Student: The target is a chordate DIX domain-containing protein, with this sequence: MITELPHSQSSPTVSSACTKVLYFTDRSLTPFMVNIPKRLGEVTLKDFKAAIDREGNHRYHFKALDPEFGTVKEEVFHDDDAIPGWEGKIVAWVEEDHGEN

The starting nanobody is: QVQLQESGGGLVQPGGSLRLSCAASGRIRGENLMSWFRQAPGKEREFVAVALDDGSSTFYADSVQGRFTVSRDDAKNTVYLQMNSLKPEDTAVYYCAIYIVLSRRSSETYWGQGTQVTVSS

Folding the sequences together gives this model.
């Protein structure tokens, strides 16, 4: 009987890879800043939600550069989706989703 | 404790320029954002621009994008707002603010007293 060997991974080297996040909410005048310890392009909506740690339902829009239309706000819905970057960082709008019925 | 002092406001004609300054004094520990806000008569205070403490990152409200430039001189703990192509709708009291990150869940925000900018047509 052959059993699958567990994959042995070396501990990641001390990585300085971080993505700086600037985000705005509907509850504060000032924007907020947080760092997510992942490279831009690897940050998912799940990672973003965990970093801002806000309860309740929200809608999330992110600043992105579209090759045809220039700067746009892109809504991201699914936790596993990668967050678009803008000039090496994440710029986001976090709005409470009051959900009408 | 951080104290903020704005300067550079005044009266200017449409199409003119002004440069605002805001000097922070006191102890600034940790990552921070230096921002500009404005409040026109009868309106709520609104975001204008922010400069991050990384030496280059900035972000602007849509209404001022391309006309205003925010910058920092970290040696002087000072943030500037260069306002070009001014319009009457830019008339407001302009406020400086600093947001200081103390931990993931703890921060401090300090506000200046404001400086009046008047763009008369």
């Amino acid at each position: 009987m052959i059993t699958e060997l567990p994959h042995s991974q070396s501990s990641p080297t001390v990585s300085s890879a971080c993505t700086k996040v600037l985000y705005f909410t509907d509850r504060s005048l000032t924007p907020f800043m947080v760092n997510i310890p992942k490279r831009l392009g690897e940050v998912t909506l799940k990672d973003f939600k965990a970093a801002i740690d806000r309860e309740g339902n929200h809608r999330y829009h992110f600043k992105a550069l579209d090759p045809e239309f220039g700067t746009v706000k892109e809504e991201v819905f699914h936790d596993d989706d990668a967050i678009p970057g803008w000039e090496g960082k994440i710029v986001a709008w976090v709005e409470e989703d009051h959900g009408e019925n | 404790q951080v104290q903020l002092q704005e300067s550079g406001g005044g009266l200017v004609q449409p199409g003119g320029s002004l440069r605002l300054s805001c000097a922070a004094s006191g102890r600034i520990r940790g990552e921070n954002l230096m921002s500009w806000f404005r409040q026109a008569p009868g309106k709520e205070r609104e975001f204008v621009a922010v400069a991050l403490d990384d030496g280059s990152s900035t972000f602007y409200a849509d209404s001022v994008q391309g006309r205003f430039t925010v910058s920092r001189d970290d040696a002087k703990n000072t943030v500037y707002l260069q306002m070009n192509s001014l319009k009457p709708e830019d008339t407001a009291v302009y406020y400086c603010a600093i947001y200081i990150v103390l931990s993931r869940r703890s921060s401090e925000t300090y506000w200046g007293q404001g400086t009046q900018v008047t763009v008369s047509s």

Tutor: Every structure and binding outcome here is a prediction, with no measured affinity behind it.

Student: Numbering each chain sequentially, what do Leu52→Arg and Phe59→Leu in the nanobody's CDR2 do?

Tutor: The candidate ranks worse than the starting design, which remains the baseline. Leu52 lies against the target's Lys20 and Met33, while Phe59 covers its Leu22, Phe24, Lys63, Val91 and Trp93. The variant cannot be placed reliably, so its contacts are unknown. Arginine may be unwelcome beside a lysine, or leucine too small for that broad, largely hydrophobic patch.

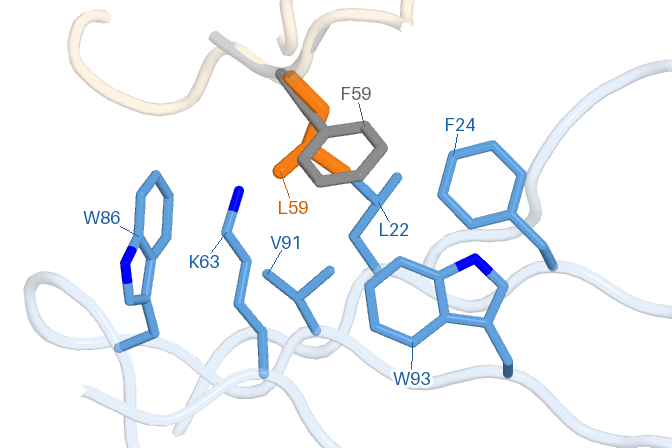
Phe59→Leu, overlaid on the earlier pose near target Leu22, Phe24, Val91 and Trp93, with the old side chain gray, the new orange and target residues blue. Here and below, any dashes link polar atoms that lie close in one sampled model; the text counts only contacts that most of the models share.

Student: What about Tyr99→His and Arg105→Ser in CDR3?

Tutor: Predicted affinity rises, and both enter the baseline. Residue 99 shifts from the target's Phe32 to its Thr30 and Pro31. Residue 105 trades a salt bridge with target Asp53 for a backbone hydrogen bond to Arg54. The binder's Arg104 also gains a backbone bond to target Tyr23 and contact with Val34. Smaller side chains may let the loop settle differently, though neither substitution can be credited alone.

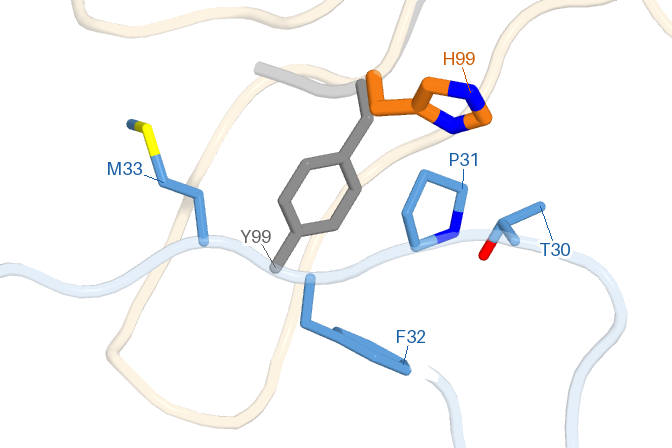
Tyr99→His beside target Thr30, Pro31, Phe32 and Met33.

Student: And Glu31→Tyr in CDR1, with Ser105→Ala?

Tutor: That ranks far worse. Glu31 touches the target's Met33 and hydrogen-bonds to its Asn35, whereas tyrosine only grazes Met33. Ala105 loses the backbone bond to target Arg54. Alanine has the same backbone groups, so the serine side chain may help position the loop. A new salt bridge from binder Asp54 to target Lys20 does not rescue the pair.

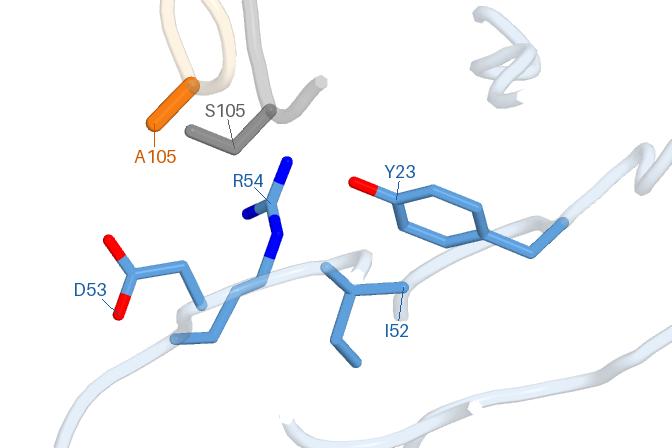
Ser105→Ala near target Tyr23, Ile52, Asp53 and Arg54.

Student: How do Thr58→Asn in CDR2 and Ser106→Arg in CDR3 fare?

Tutor: They are predicted to bind worse. Both positions are peripheral here: residue 58 goes from brushing target Lys89 to brushing Lys63 and Trp86, and residue 106 only skims Phe32 either way. Elsewhere, despite some new contacts, binder Leu52 leaves target Met33 and Ser105 loses its bond to Arg54. The cost may therefore be indirect.

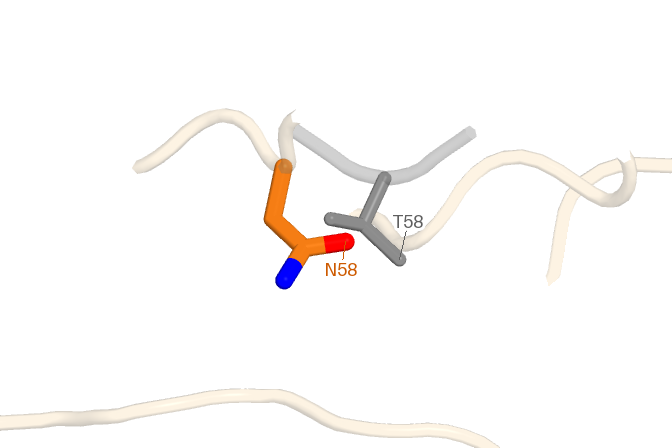
Thr58→Asn, with no target residue near enough to draw.

Student: Suppose we take Leu33→Trp in CDR1 and Arg104→Gly.

Tutor: Predicted affinity falls sharply. Leu33 rests on the target's Pro31 and Met33. Arg104 lies along its Val34, Ala51, Ile52 and Asp53, bonding to Tyr23 and the Ala50 backbone. No dependable pose emerges for the variant. Tryptophan could crowd the interface, while glycine removes a side chain and may loosen CDR3.

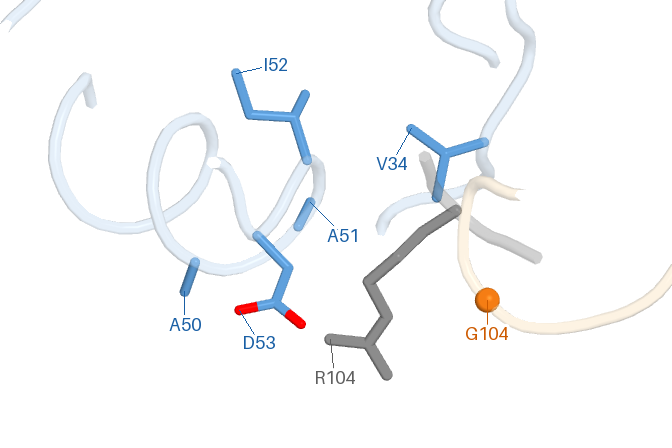
Arg104→Gly, overlaid on the earlier pose near target Val34, Ala51, Ile52 and Asp53.

Student: What happens with Leu33→His and, in CDR2, Val50→Thr?

Tutor: This candidate ranks far worse, and its placement is uncertain. In the baseline, Val50 lightly contacts the target's Leu22 and Pro31, close to where Leu33 sits. Both substitutions bring polar groups to a nonpolar surface, where they might shed water without finding hydrogen-bond partners.

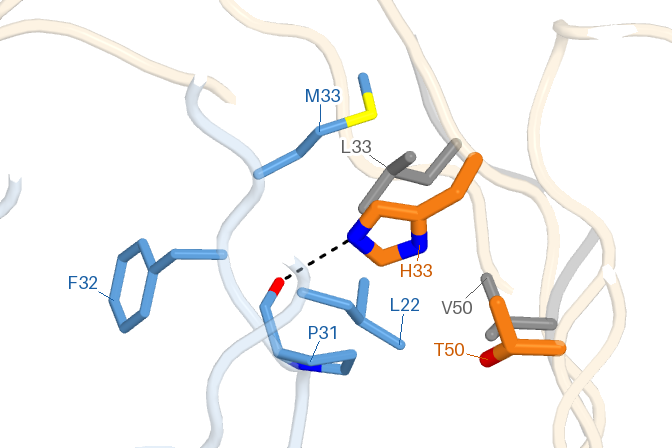
Leu33→His and Val50→Thr near target Leu22, Pro31, Phe32 and Met33.

Student: What do His99→Ile and Arg104→Pro bring?

Tutor: A large rise in predicted affinity, so both carry forward. Ile99 keeps the contacts with target Thr30 and Pro31, now using a wholly nonpolar side chain. Pro104 gives up some of arginine's reach but retains Val34, Ile52 and the backbone bond to Tyr23. Binder Ser105 also settles against target Arg54, and framework Trp111 against Leu29. Proline may hold the loop in a suitable shape, though its share of the gain is not isolated.

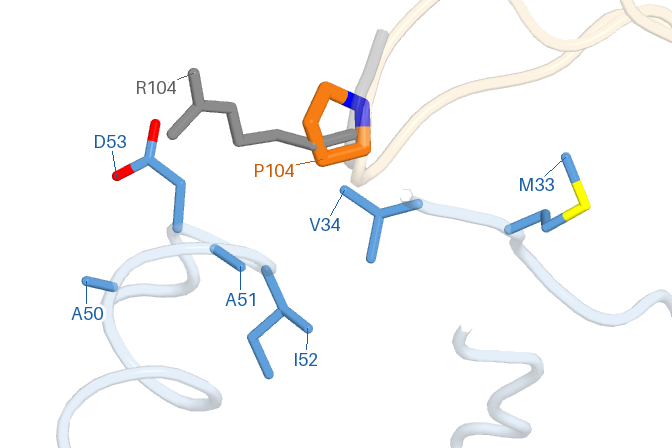
Arg104→Pro beside target Val34, Ala51, Ile52 and Asp53.

Student: How about Asp54→Tyr in CDR2, with Ile99→Leu?

Tutor: The pair is predicted to be very harmful. Asp54 touches the target's Lys20, but tyrosine finds no lasting partner, and binder Asp53 pairs with that lysine instead. Leu99 moves from target Thr30 and Pro31 to Phe32, and binder residues 104 and 105 both lose their backbone bonds. Leucine branches farther from the backbone than isoleucine, which may displace CDR3.

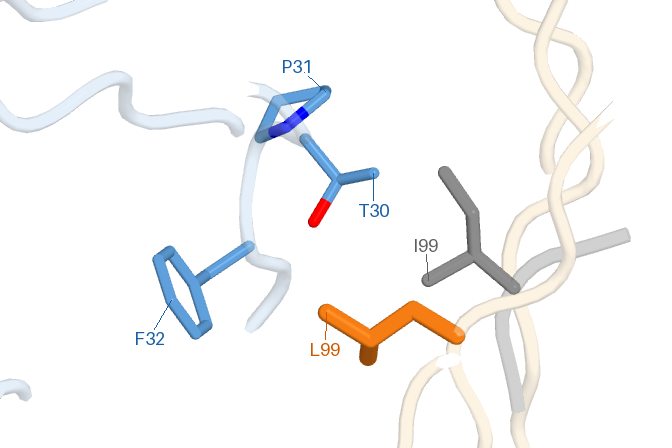
Ile99→Leu near target Thr30, Pro31 and Phe32.

Student: And Leu52→Trp with Val101→Ile in CDR3?

Tutor: That ranks better and becomes the baseline. Trp52 keeps the target's Lys20 and Met33 and extends to Leu22 and Lys89. Its broad ring suits both hydrophobic side chains and the carbon stems of lysines. Ile101 meets target Met33 as valine does, and binder Phe59 adds target Trp86. The contacts point toward tryptophan, but isoleucine may contribute too.

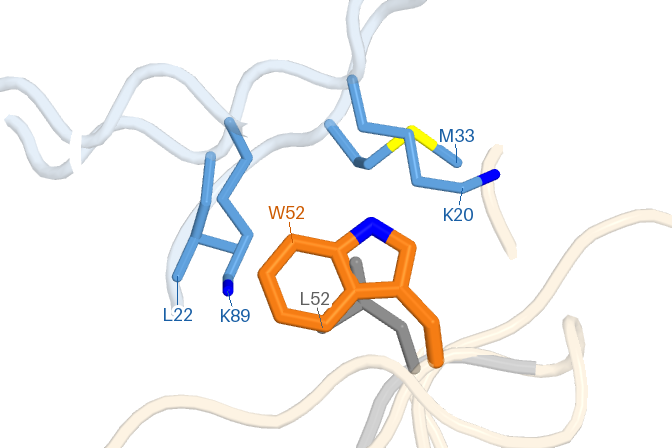
Leu52→Trp among target Lys20, Leu22, Met33 and Lys89.

Student: What is the effect of Thr58→Trp with Thr109→Asp in CDR3?

Tutor: Together they are predicted to be harmless, ranking about the same, and the baseline stands. Residue 58 now bonds to target Lys89 through the backbone, which tryptophan preserves. Asp109 keeps contact with target Thr30 and adds a hydrogen bond. That gain may be offset as binder Glu31 loses its bond to Asn35 and Asp54 its close contact with Lys20.

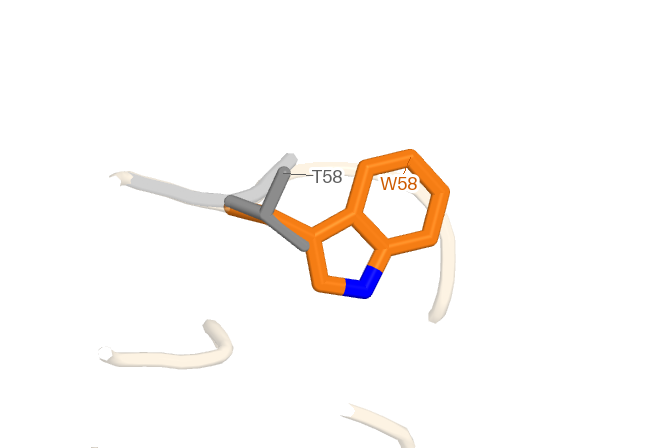
Thr58→Trp, with no target residue within drawing range.

Student: Where do Glu31→Asn and Pro104→Phe leave us?

Tutor: With lower predicted affinity. The shorter Asn31 loses the bond to target Asn35 and scarcely reaches Met33. Phe104 keeps target Tyr23 and Val34 and adds Ile52 and Asp53, yet binder Ser105 loses its bond to Arg54, and Trp52 its contact with Lys20. Extra contact at one position need not improve the whole interface.

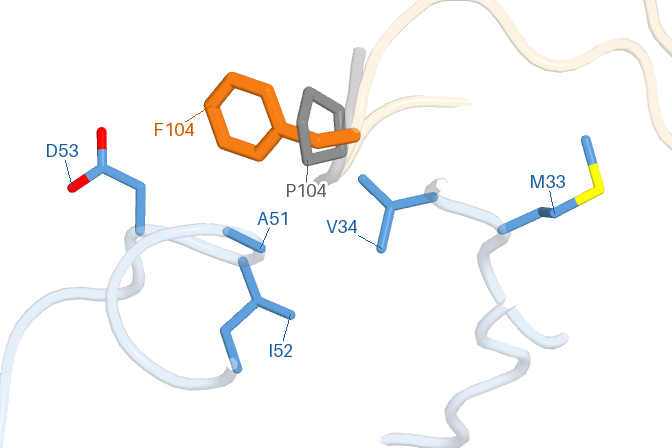
Pro104→Phe near target Val34, Ile52 and Asp53.

Student: What about Asp54→Trp and Thr58→Glu?

Tutor: The candidate is predicted to bind much worse. Trp54 still touches the target's Lys20 but cannot form aspartate's salt bridge. Glu58 might seem a natural partner for target Lys89, yet it hardly meets it, and the backbone bond disappears. Losing these polar links in CDR2 plausibly explains the drop.

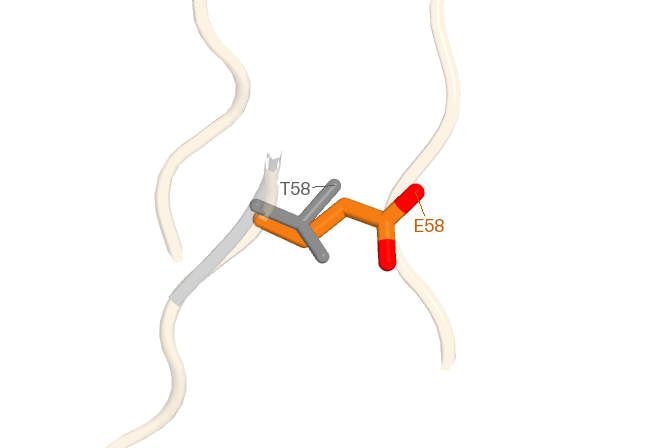
Thr58→Glu, with no target residue close enough to show.

Student: And Leu33→Ile with Ser105→Arg?

Tutor: It ranks far worse. Ile33 still contacts target Met33. Arg105 keeps the backbone bond to target Arg54 and adds one to the Asp53 backbone, but no longer nestles against Arg54. Meanwhile, binder Trp52 and Asp54 lose close contact with Lys20, and Thr58 its bond to Lys89. Either substitution might shift the binder enough to loosen CDR2.

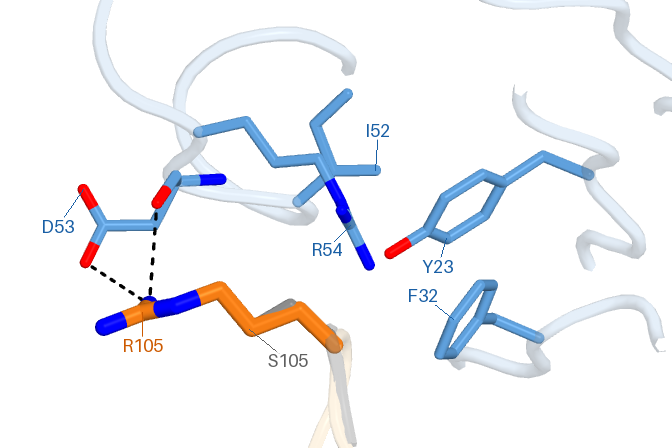
Ser105→Arg near target Tyr23, Asp53 and Arg54.

Student: How do Phe59→Ser and Ile99→Val compare with the baseline?

Tutor: Predicted affinity falls steeply. Serine loses the target's Phe24, Trp86 and Trp93 and only brushes Leu22, Lys63 and Val91. Val99 keeps target Thr30 but misses Pro31. The salt bridge from binder Asp62 to target Lys63 also goes. New hydrogen bonds from binder Ser57 and Tyr60 apparently cannot replace so much nonpolar contact.

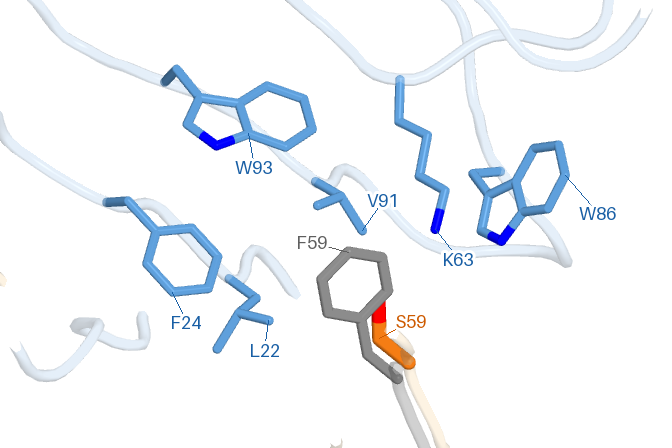
Phe59→Ser facing target Leu22, Phe24, Lys63, Trp86, Val91 and Trp93.

Student: What do Leu33→Phe and Ile101→Leu do?

Tutor: They rank far worse. Phe33 reaches the target's Pro31 and Phe32 as well as Met33, and Leu101 keeps Met33, so the contacts do not explain the result. Still, every candidate that replaces Leu33 ranks far worse, hinting at a strict shape requirement, though each carries another substitution.

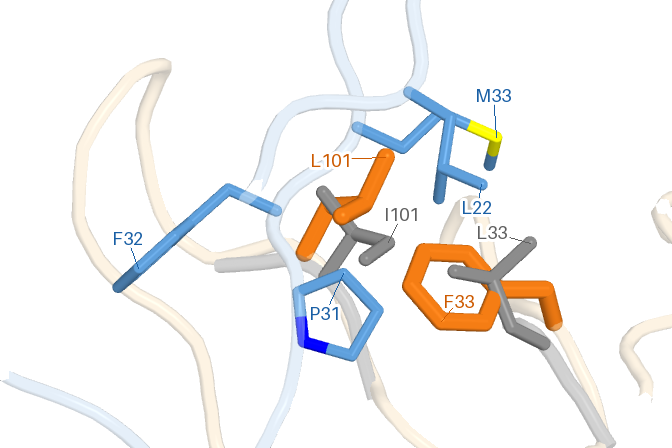
Leu33→Phe and Ile101→Leu near target Pro31, Phe32 and Met33.

Student: And Asp54→Ser with Pro104→Ser?

Tutor: This is predicted to bind worse. Ser54 loses the salt bridge to target Lys20 and has no stable contact left. Ser104 retains target Tyr23 and Val34 and bonds to the Ala51 backbone, while binder Glu31 loses its bond to Asn35. The missing charge and a more flexible CDR3 could both matter.

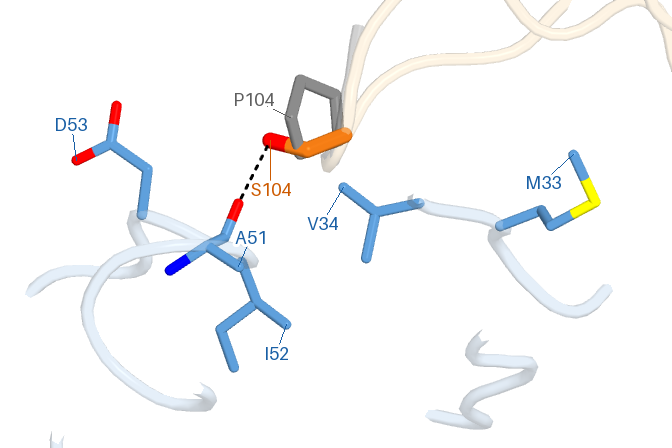
Pro104→Ser near target Val34, Ala51 and Ile52.

Student: Which design comes out best overall?

Tutor: The one carrying Leu52→Trp, Tyr99→Ile by way of histidine, Val101→Ile, Arg104→Pro and Arg105→Ser. It ranks far better than the start and has a confidently predicted interface: QVQLQESGGGLVQPGGSLRLSCAASGRIRGENLMSWFRQAPGKEREFVAVAWDDGSSTFYADSVQGRFTVSRDDAKNTVYLQMNSLKPEDTAVYYCAIIIILSPSSSETYWGQGTQVTVSS

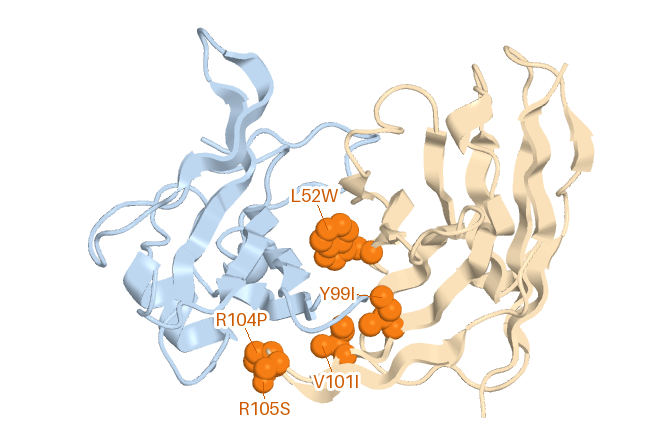
The final complex, with the target pale blue, the binder pale orange and side chains that differ from the start as orange spheres.

Student: So what does this target want from a binder?

Tutor: The predictions favor nonpolar coverage of its strands, although paired substitutions leave individual contributions uncertain. That means aromatic Phe59 over the patch around target Leu22, Phe24 and Trp93, broad Trp52 between Lys20, Met33 and Lys89, and aliphatic Leu33 and Ile101 against Met33. Ile99 suits target Thr30 and Pro31, while framework Phe37, Arg45 and Trp111 cover Leu29.

They also favor specific polar partners: Asp54 for target Lys20, Glu31 for Asn35 and Asp62 for Lys63. Compact Pro104 and Ser105 support backbone bonds to target Tyr23 and Arg54, and Thr58 makes one to Lys89.

The predictions argue against shrinking Phe59, replacing Leu33 or Ile99 even with close relatives, removing the acids at 31 and 54, or swapping Pro104 and Ser105 just to gain a local contact.